The target is a bacterial KTSC domain-containing protein.

Target sequence: MLLKRVVQLDDNGVEDVIEAIYDSSNLLKTTYLPKQQILYIYFKKGVVYSYYNVDKAVYTEFETAESQGTYHNKNFKNNNKYPYSKEFKMLNFEIQNINEEIEEALKNKLSQSNNG

Starting nanobody, numbered sequentially along the chain: QVQLVESGGGSVQAGGSLRLSCAASGSISDIRILGWFRQAPGKEREGVAALDIKKGRTYYANSVKGRFTVSLDNAKNTVYLQMNSLKPEDTALYYCAALRSFFTTPLSPIFYKYWGQGTQVTVSA

Predicted structure:
Amino acid sequence: MLLKRVVQLDDNGVEDVIEAIYDSSNLLKTTYLPKQQILYIYFKKGVVYSYYNVDKAVYTEFETAESQGTYHNKNFKNNNKYPYSKEFKMLNFEIQNINEEIEEALKNKLSQSNNG
Amino acid sequence: QVQLVESGGGSVQAGGSLRLSCAASGSISDIRILGWFRQAPGKEREGVAALDIKKGRTYYANSVKGRFTVSLDNAKNTVYLQMNSLKPEDTALYYCAALRSFFTTPLSPIFYKYWGQGTQVTVSA
Repeated sequence: MLLKRVVQLDDNGVEDVIEAIYDSSNLLKTTYLPKQQILYIYFKKGVVYSYYNVDKAVYTEFETAESQGTYHNKNFKNNNKYPYSKEFKMLNFEIQNINEEIEEALKNKLSQSNNG
Repeated sequence: QVQLVESGGGSVQAGGSLRLSCAASGSISDIRILGWFRQAPGKEREGVAALDIKKGRTYYANSVKGRFTVSLDNAKNTVYLQMNSLKPEDTALYYCAALRSFFTTPLSPIFYKYWGQGTQVTVSA
């Protein structure tokens, strides 16, 4: 489930980077580059993968899916339409920093739901 | 656009110190993270130190903890890397980089959009 997203625009006001964090059993975060059609997925175990040829419509389906983990397994994994690379493994503090952002976003979401 | 200009590189003997500067200019009001990276010949570019401007939090590679300090002068829009107890292994081309994103891995170079030209640091035995 999407918790929070941030968009960075280029100097011409066009979407350049979209970052999002999720409440998911398998993944923490994504970085999406709309111009390059590259989706980076940050998994809970710390490995980061890139997927290529991910147009914005497909990215939007992923971002809004009920389960990002299920969407990844059904649509990206083992699919020649989306070539992929293993990019790097995050350092422990980097994983912890993302988890802190997720925990903060979960608290804000629960607070808004309980008050509203 | 964001422009980053490094300075302060040079040659020093092992055990010595250097201070690198990175002056930022252009559309910099929403820069979130400033980072220092280095690349030695035949090696991949690696994260050295970074500063999350919003949270004031600093990050260091294990190889430089206790020896290097990153800091920011907001009035001058300049980030510094103070390098103490330098070793020959610290010899590299050092880059300043900047990132607007909110959620990032601050020592991973892959998502930094803005880069300086680099400044050479050479540490002789």

All structures here are models, and every effect on binding is an estimate that has not been tested by experiment.

The first round tries T104S in the nanobody's CDR3, and predicted binding is essentially unchanged. Threonine only grazes the target's E19 and K29, whereas serine hydrogen-bonds to K29 and rests against I98. The added contacts bring no clear advantage, so the starting design remains the incumbent, the best design so far.

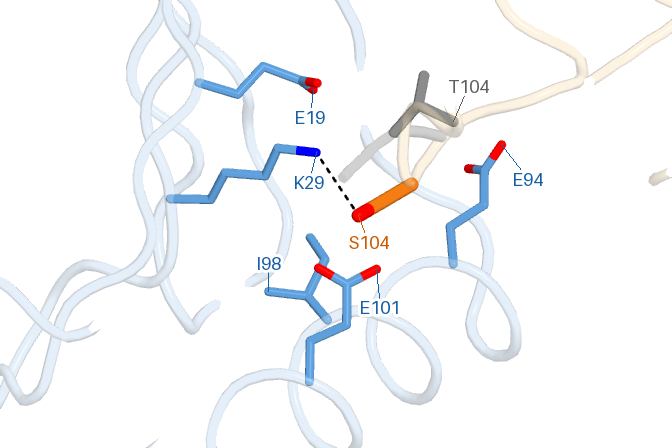
T104S near target residues E19, K29, I98 and E101, with the old side chain gray, the new one orange and the target's residues blue. The close-ups each come from a single predicted structure, whose polar contacts are dashed; the description keeps to bonds found in a majority of the models.

Round 2 pairs L99I with S108Q, both in CDR3, and is predicted to improve binding. Neither residue at 99 keeps steady contact with the target, and glutamine at 108 lies against the target's F88 as serine did. Nearby, the binder's T104 gains packing against target N97 and I98, while its R100 and F103 lose contacts. The loop may be settling differently, but neither mutation can be credited separately. Both are carried forward.

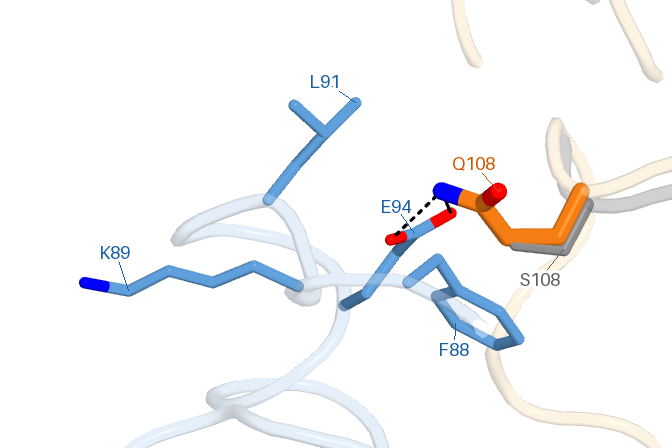
S108Q beside the target's F88, K89, L91 and E94.

R100Q and T105Y, in round 3, are predicted to impair binding severely. In the incumbent, R100 scarcely reaches the target's Q8, while T105 nestles against target M90 and E94. The variant cannot be placed reliably on the target and is dropped. Tyrosine may be too bulky for that spot, although R100Q could also contribute.

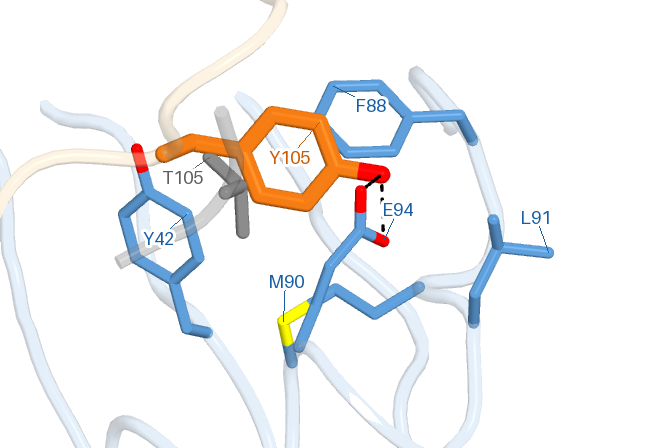
T105Y with the target's Y42, F88, M90 and E94.

Round 4 combines S101N and T105D, and predicted binding falls sharply. The binder's S101 had packed against target Q8 and hydrogen-bonded to E19; now the model finds no convincing binding arrangement. Aspartate at 105 would put a negative charge beside the target's acidic E94 and nonpolar M90, a plausible but unisolated cause. The incumbent stays.

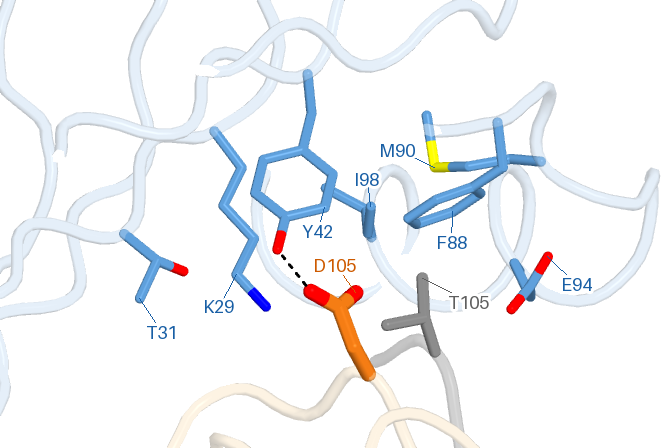
T105D among target residues Y42, F88, M90 and E94.

In round 5, the CDR3 mutations L107I and F111R are predicted to impair binding greatly. L107 had leaned on the target's F93, and F111 on a largely aromatic patch of target T31, Y40, Y42 and F88. No trustworthy complex emerges, and both are discarded. Burying a charge in that patch is probably costly, though isoleucine's branching may also disturb the loop.

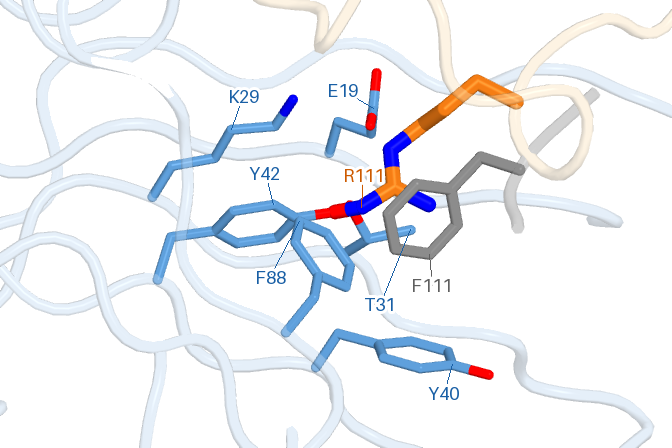
F111R beside the target's T31, Y40, Y42 and F88.

Round 6 tests T105V alone, which leaves predicted binding about level. Threonine touches the target's M90 and E94; valine, similar in shape but without a hydroxyl, touches Y42, F88 and E94. This suggests that the hydroxyl is dispensable as long as a compact, branched side chain remains. The incumbent keeps its threonine.

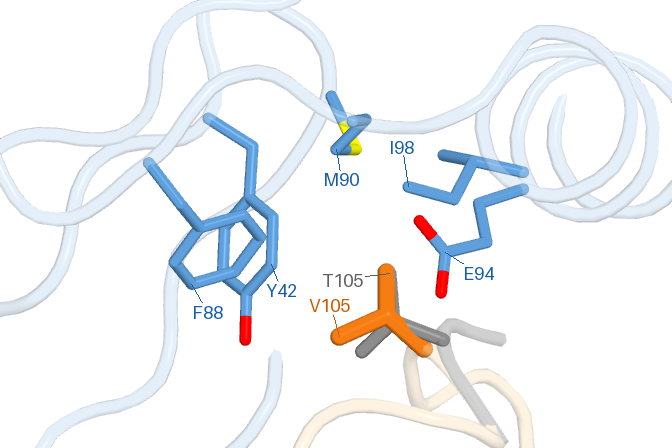
T105V with target residues Y42, F88, M90 and E94.

Round 7 brings F102Y together with T104S, and the pair is predicted to improve binding. Phenylalanine at 102 lay against the target's V6, E19 and I21, whereas tyrosine packs against the target's helical E101 and hydrogen-bonds to it. Serine at 104 keeps threonine's contacts with target K29 and I98, adding a hydrogen bond to E101 and a backbone bond to N97. The binder's K55 loses its salt bridge to that same glutamate. Since T104S alone was neutral on the starting design, the gain probably involves tyrosine, perhaps through both hydroxyls sharing one acceptor. Both mutations join the incumbent.

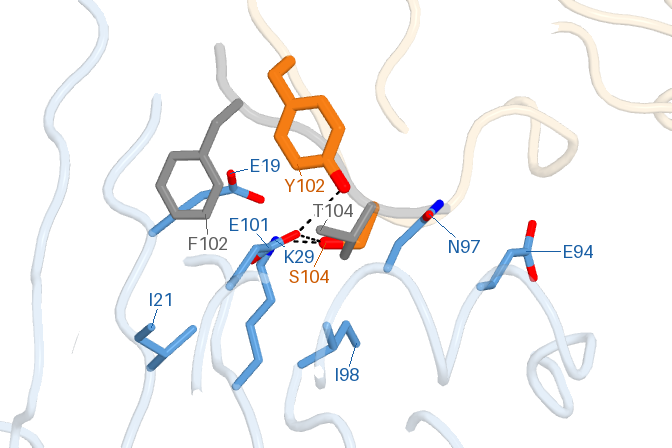
F102Y and T104S near the target's E19, I21, K29, N97, I98 and E101.

S101R, the sole mutation of round 8, is predicted to improve binding substantially. Serine at this point contacts only the target's Q8, through packing and a hydrogen bond. Arginine lies along Q8 and V17 and forms a salt bridge with target E19. It likely suits these strands because its long stem covers their surface while its charged tip meets an acid. It is kept.

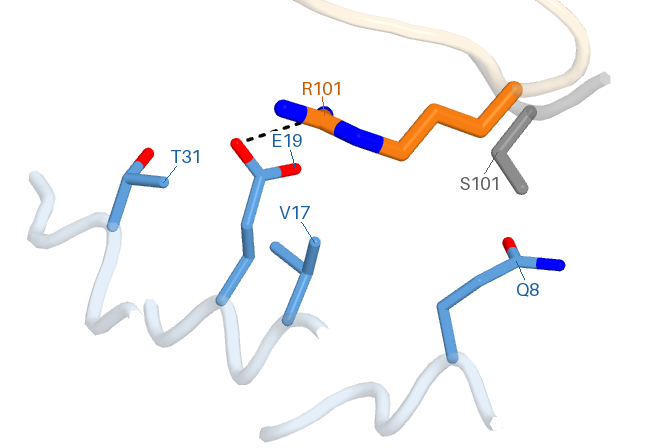
S101R with target residues Q8, V17 and E19.

Round 9 makes D30S in CDR1 and F103I in CDR3, and predicted binding improves. Position 30 has no lasting target contact before or after, and isoleucine at 103 gives up phenylalanine's faint touch on target E19. The binder's F111 gains packing against target Y42, but the contacts do not really explain the result. The pair is carried forward.

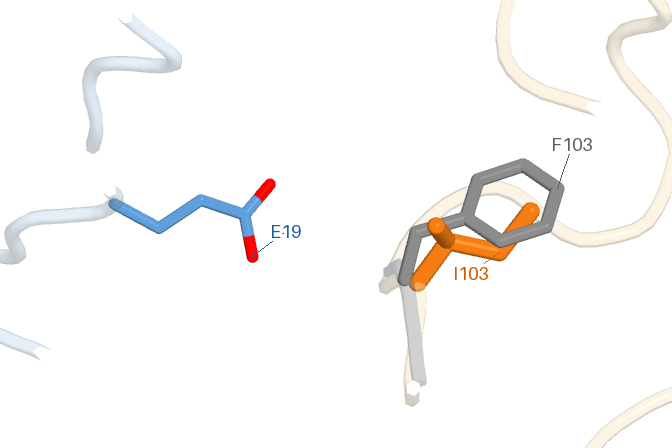
F103I near the target's E19.

Q108L, in round 10, is predicted to impair binding heavily. The incumbent's glutamine now packs against target F88 and E94 and hydrogen-bonds to E94; leucine retains only F88. The binder's T105 and I110 also lose packing against target F88 and E87, respectively. A purely nonpolar side chain seems a poor neighbour for the glutamate, and glutamine stays.

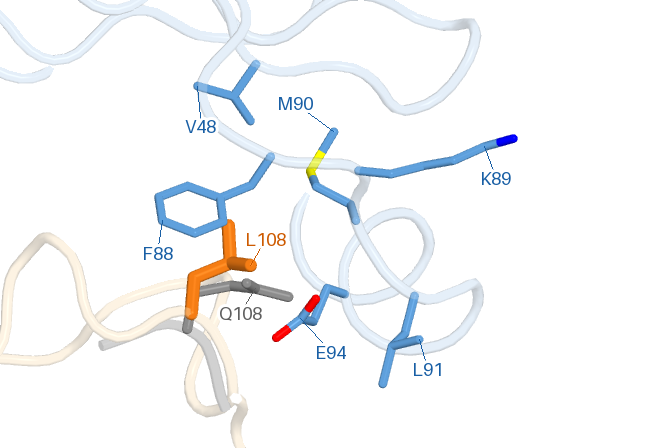
Q108L beside target residues F88, L91 and E94.

Round 11 tries Y102I with I110L, which together are predicted to impair binding. Leucine at 110 reproduces isoleucine's packing against the target's Y40, E87 and F88. Isoleucine at 102, however, abandons target E101 and only brushes E19, and the binder's R57 loses its salt bridge to target E100. Losing tyrosine is the likelier cause, but neither mutation is retained.

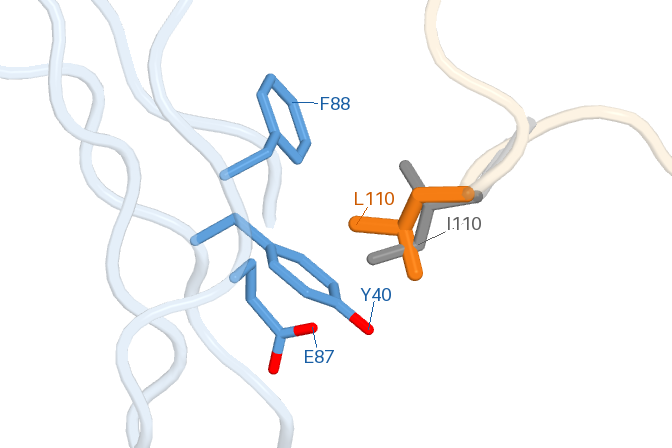
I110L against the target's Y40, E87 and F88.

With S104N in round 12, predicted binding weakens. Asparagine preserves serine's hydrogen bonds to target K29, E101 and N97 and its packing on I98, and even adds packing on K29. The contacts therefore do not account for the loss; perhaps the larger amide fits less comfortably. Serine remains.

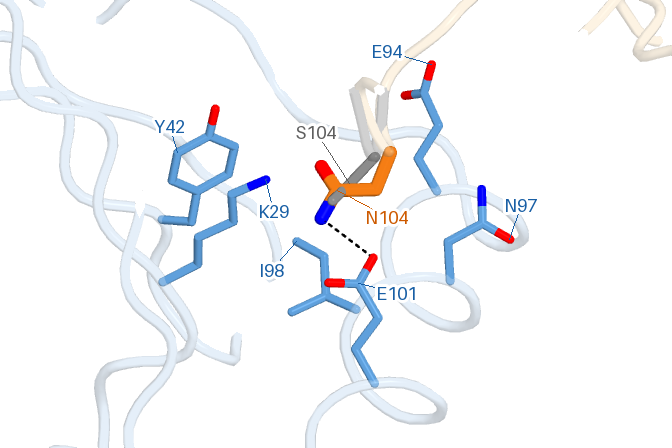
S104N among target residues K29, N97, I98 and E101.

Round 13 introduces Y102R and P106L, and they are predicted to impair binding. Despite its complementary charge, arginine only skims the target's E19 and E101, and the binder's S104 loses its bonds to target N97 and E101. Leucine at 106 keeps proline's contact with target F93 but trades packing on E94 for a backbone hydrogen bond. Either mutation could unsettle the loop, and the incumbent holds.

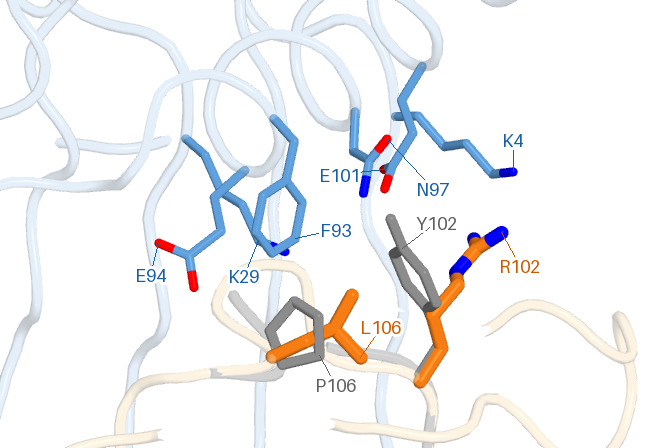
Y102R and P106L near the target's F93, E94, N97 and E101.

L34Y in CDR1 and Q108R, in round 14, lower predicted binding. Position 34 makes no steady target contact in either form. Arginine at 108 keeps target F88, replaces glutamine's hydrogen bond to E94 with a salt bridge, and reaches L91 and the backbone of K89. Meanwhile, the binder's P106 and F111 lose packing against target E94 and Y42, respectively. Local gains may be offset elsewhere, or tyrosine may disturb the nanobody itself. Both are set aside.

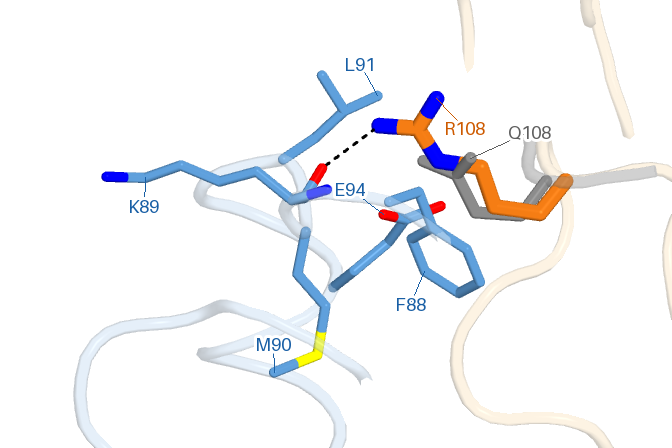
Q108R with target residues F88, K89, L91 and E94.

Round 15 combines T105S with L107K, and the pair is predicted to impair binding drastically. T105 had packed against the target's F88, M90 and E94, and L107 against L91 and F93, with a backbone bond to E94. The variant has no dependable placement and is rejected. Removing a methyl group and introducing a charge probably both erode nonpolar packing, in unknown proportions.

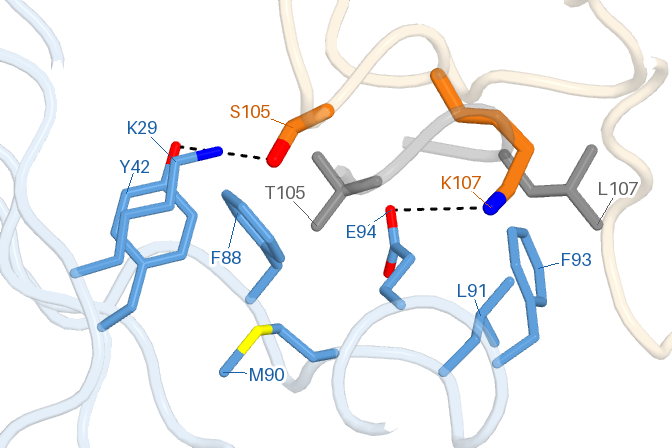
T105S and L107K beside the target's F88, M90, L91, F93 and E94.

For Y102L and F111P, in round 16, the predicted loss of binding is large. Neither new residue holds a target contact, so tyrosine's bond to target E101 and phenylalanine's packing against T31, Y40 and Y42 vanish together. Leucine offers no hydroxyl, and proline cannot reach as far as an aromatic ring, so both may contribute. The incumbent is unchanged.

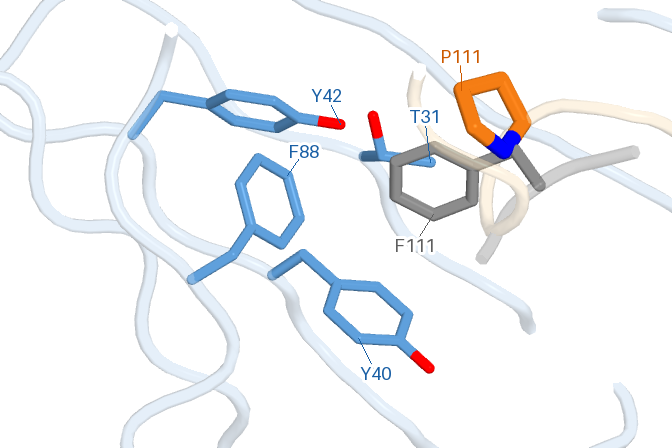
F111P with target residues T31, Y40, Y42 and F88.

Round 17 pairs Y59F in CDR2 with P106Y and is predicted to impair binding. Both positions still touch the target's F93, and 106 again swaps packing on E94 for a backbone bond. The binder's R57 loses target E100, and its S104 loses bonds to N97 and E101. The resemblance to round 13 hints that proline helps hold the loop in shape, though it is never replaced alone. Neither mutation is kept.

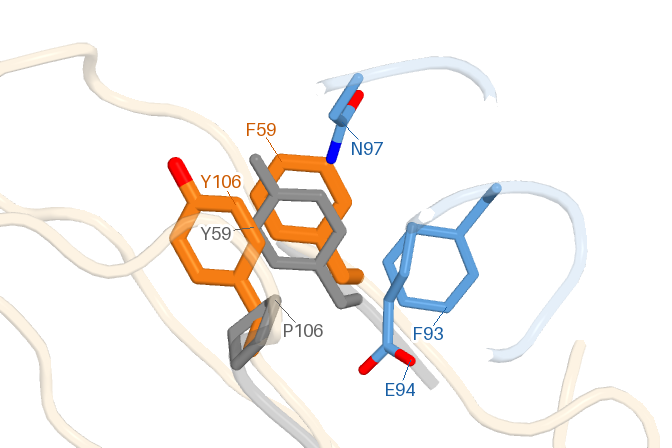
Y59F and P106Y near the target's F93, E94 and N97.

The best design overall is the incumbent from round 9, carrying D30S, L99I, S101R, F102Y, F103I, T104S and S108Q. It is predicted to bind far better than the starting nanobody, with a confidently modelled interface.

Final sequence: QVQLVESGGGSVQAGGSLRLSCAASGSISSIRILGWFRQAPGKEREGVAALDIKKGRTYYANSVKGRFTVSLDNAKNTVYLQMNSLKPEDTALYYCAAIRRYISTPLQPIFYKYWGQGTQVTVSA

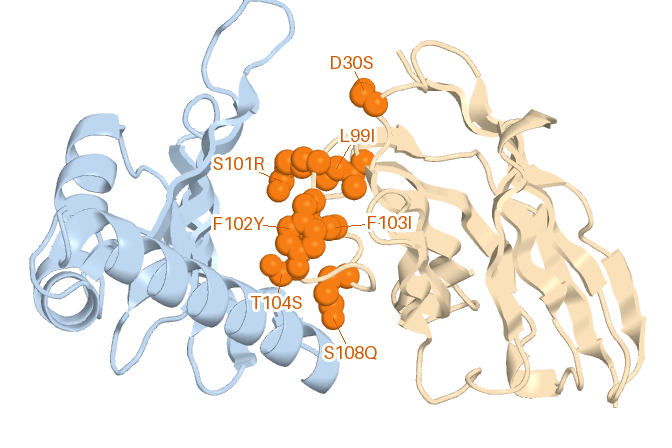
The whole final complex, with the target pale blue, the binder pale orange and side chains that differ from the start as orange spheres.

The predictions favor a binder whose CDR3 spans the target's strands and neighbouring helix. On the polar side, they favor arginine at 101 for target E19, the clearest single gain, with tyrosine at 102 and a small serine at 104 sharing target E101. Position 108 does best with glutamine, which can both pack and hydrogen-bond to target E94. The nonpolar core is served by a compact, branched threonine or valine at 105, proline at 106 and leucine at 107 near target F93, and isoleucine at 110 and phenylalanine at 111 against the patch around target Y40. From CDR2, R57 and Y59 add contacts with target E100 and F93.

The predictions disfavor leucine at 108 and asparagine at 104, each tested alone. On the weaker evidence of paired mutations, they also argue against bulk, charge or a smaller side chain at 105, charge at 107, and giving up Y102, P106 or F111.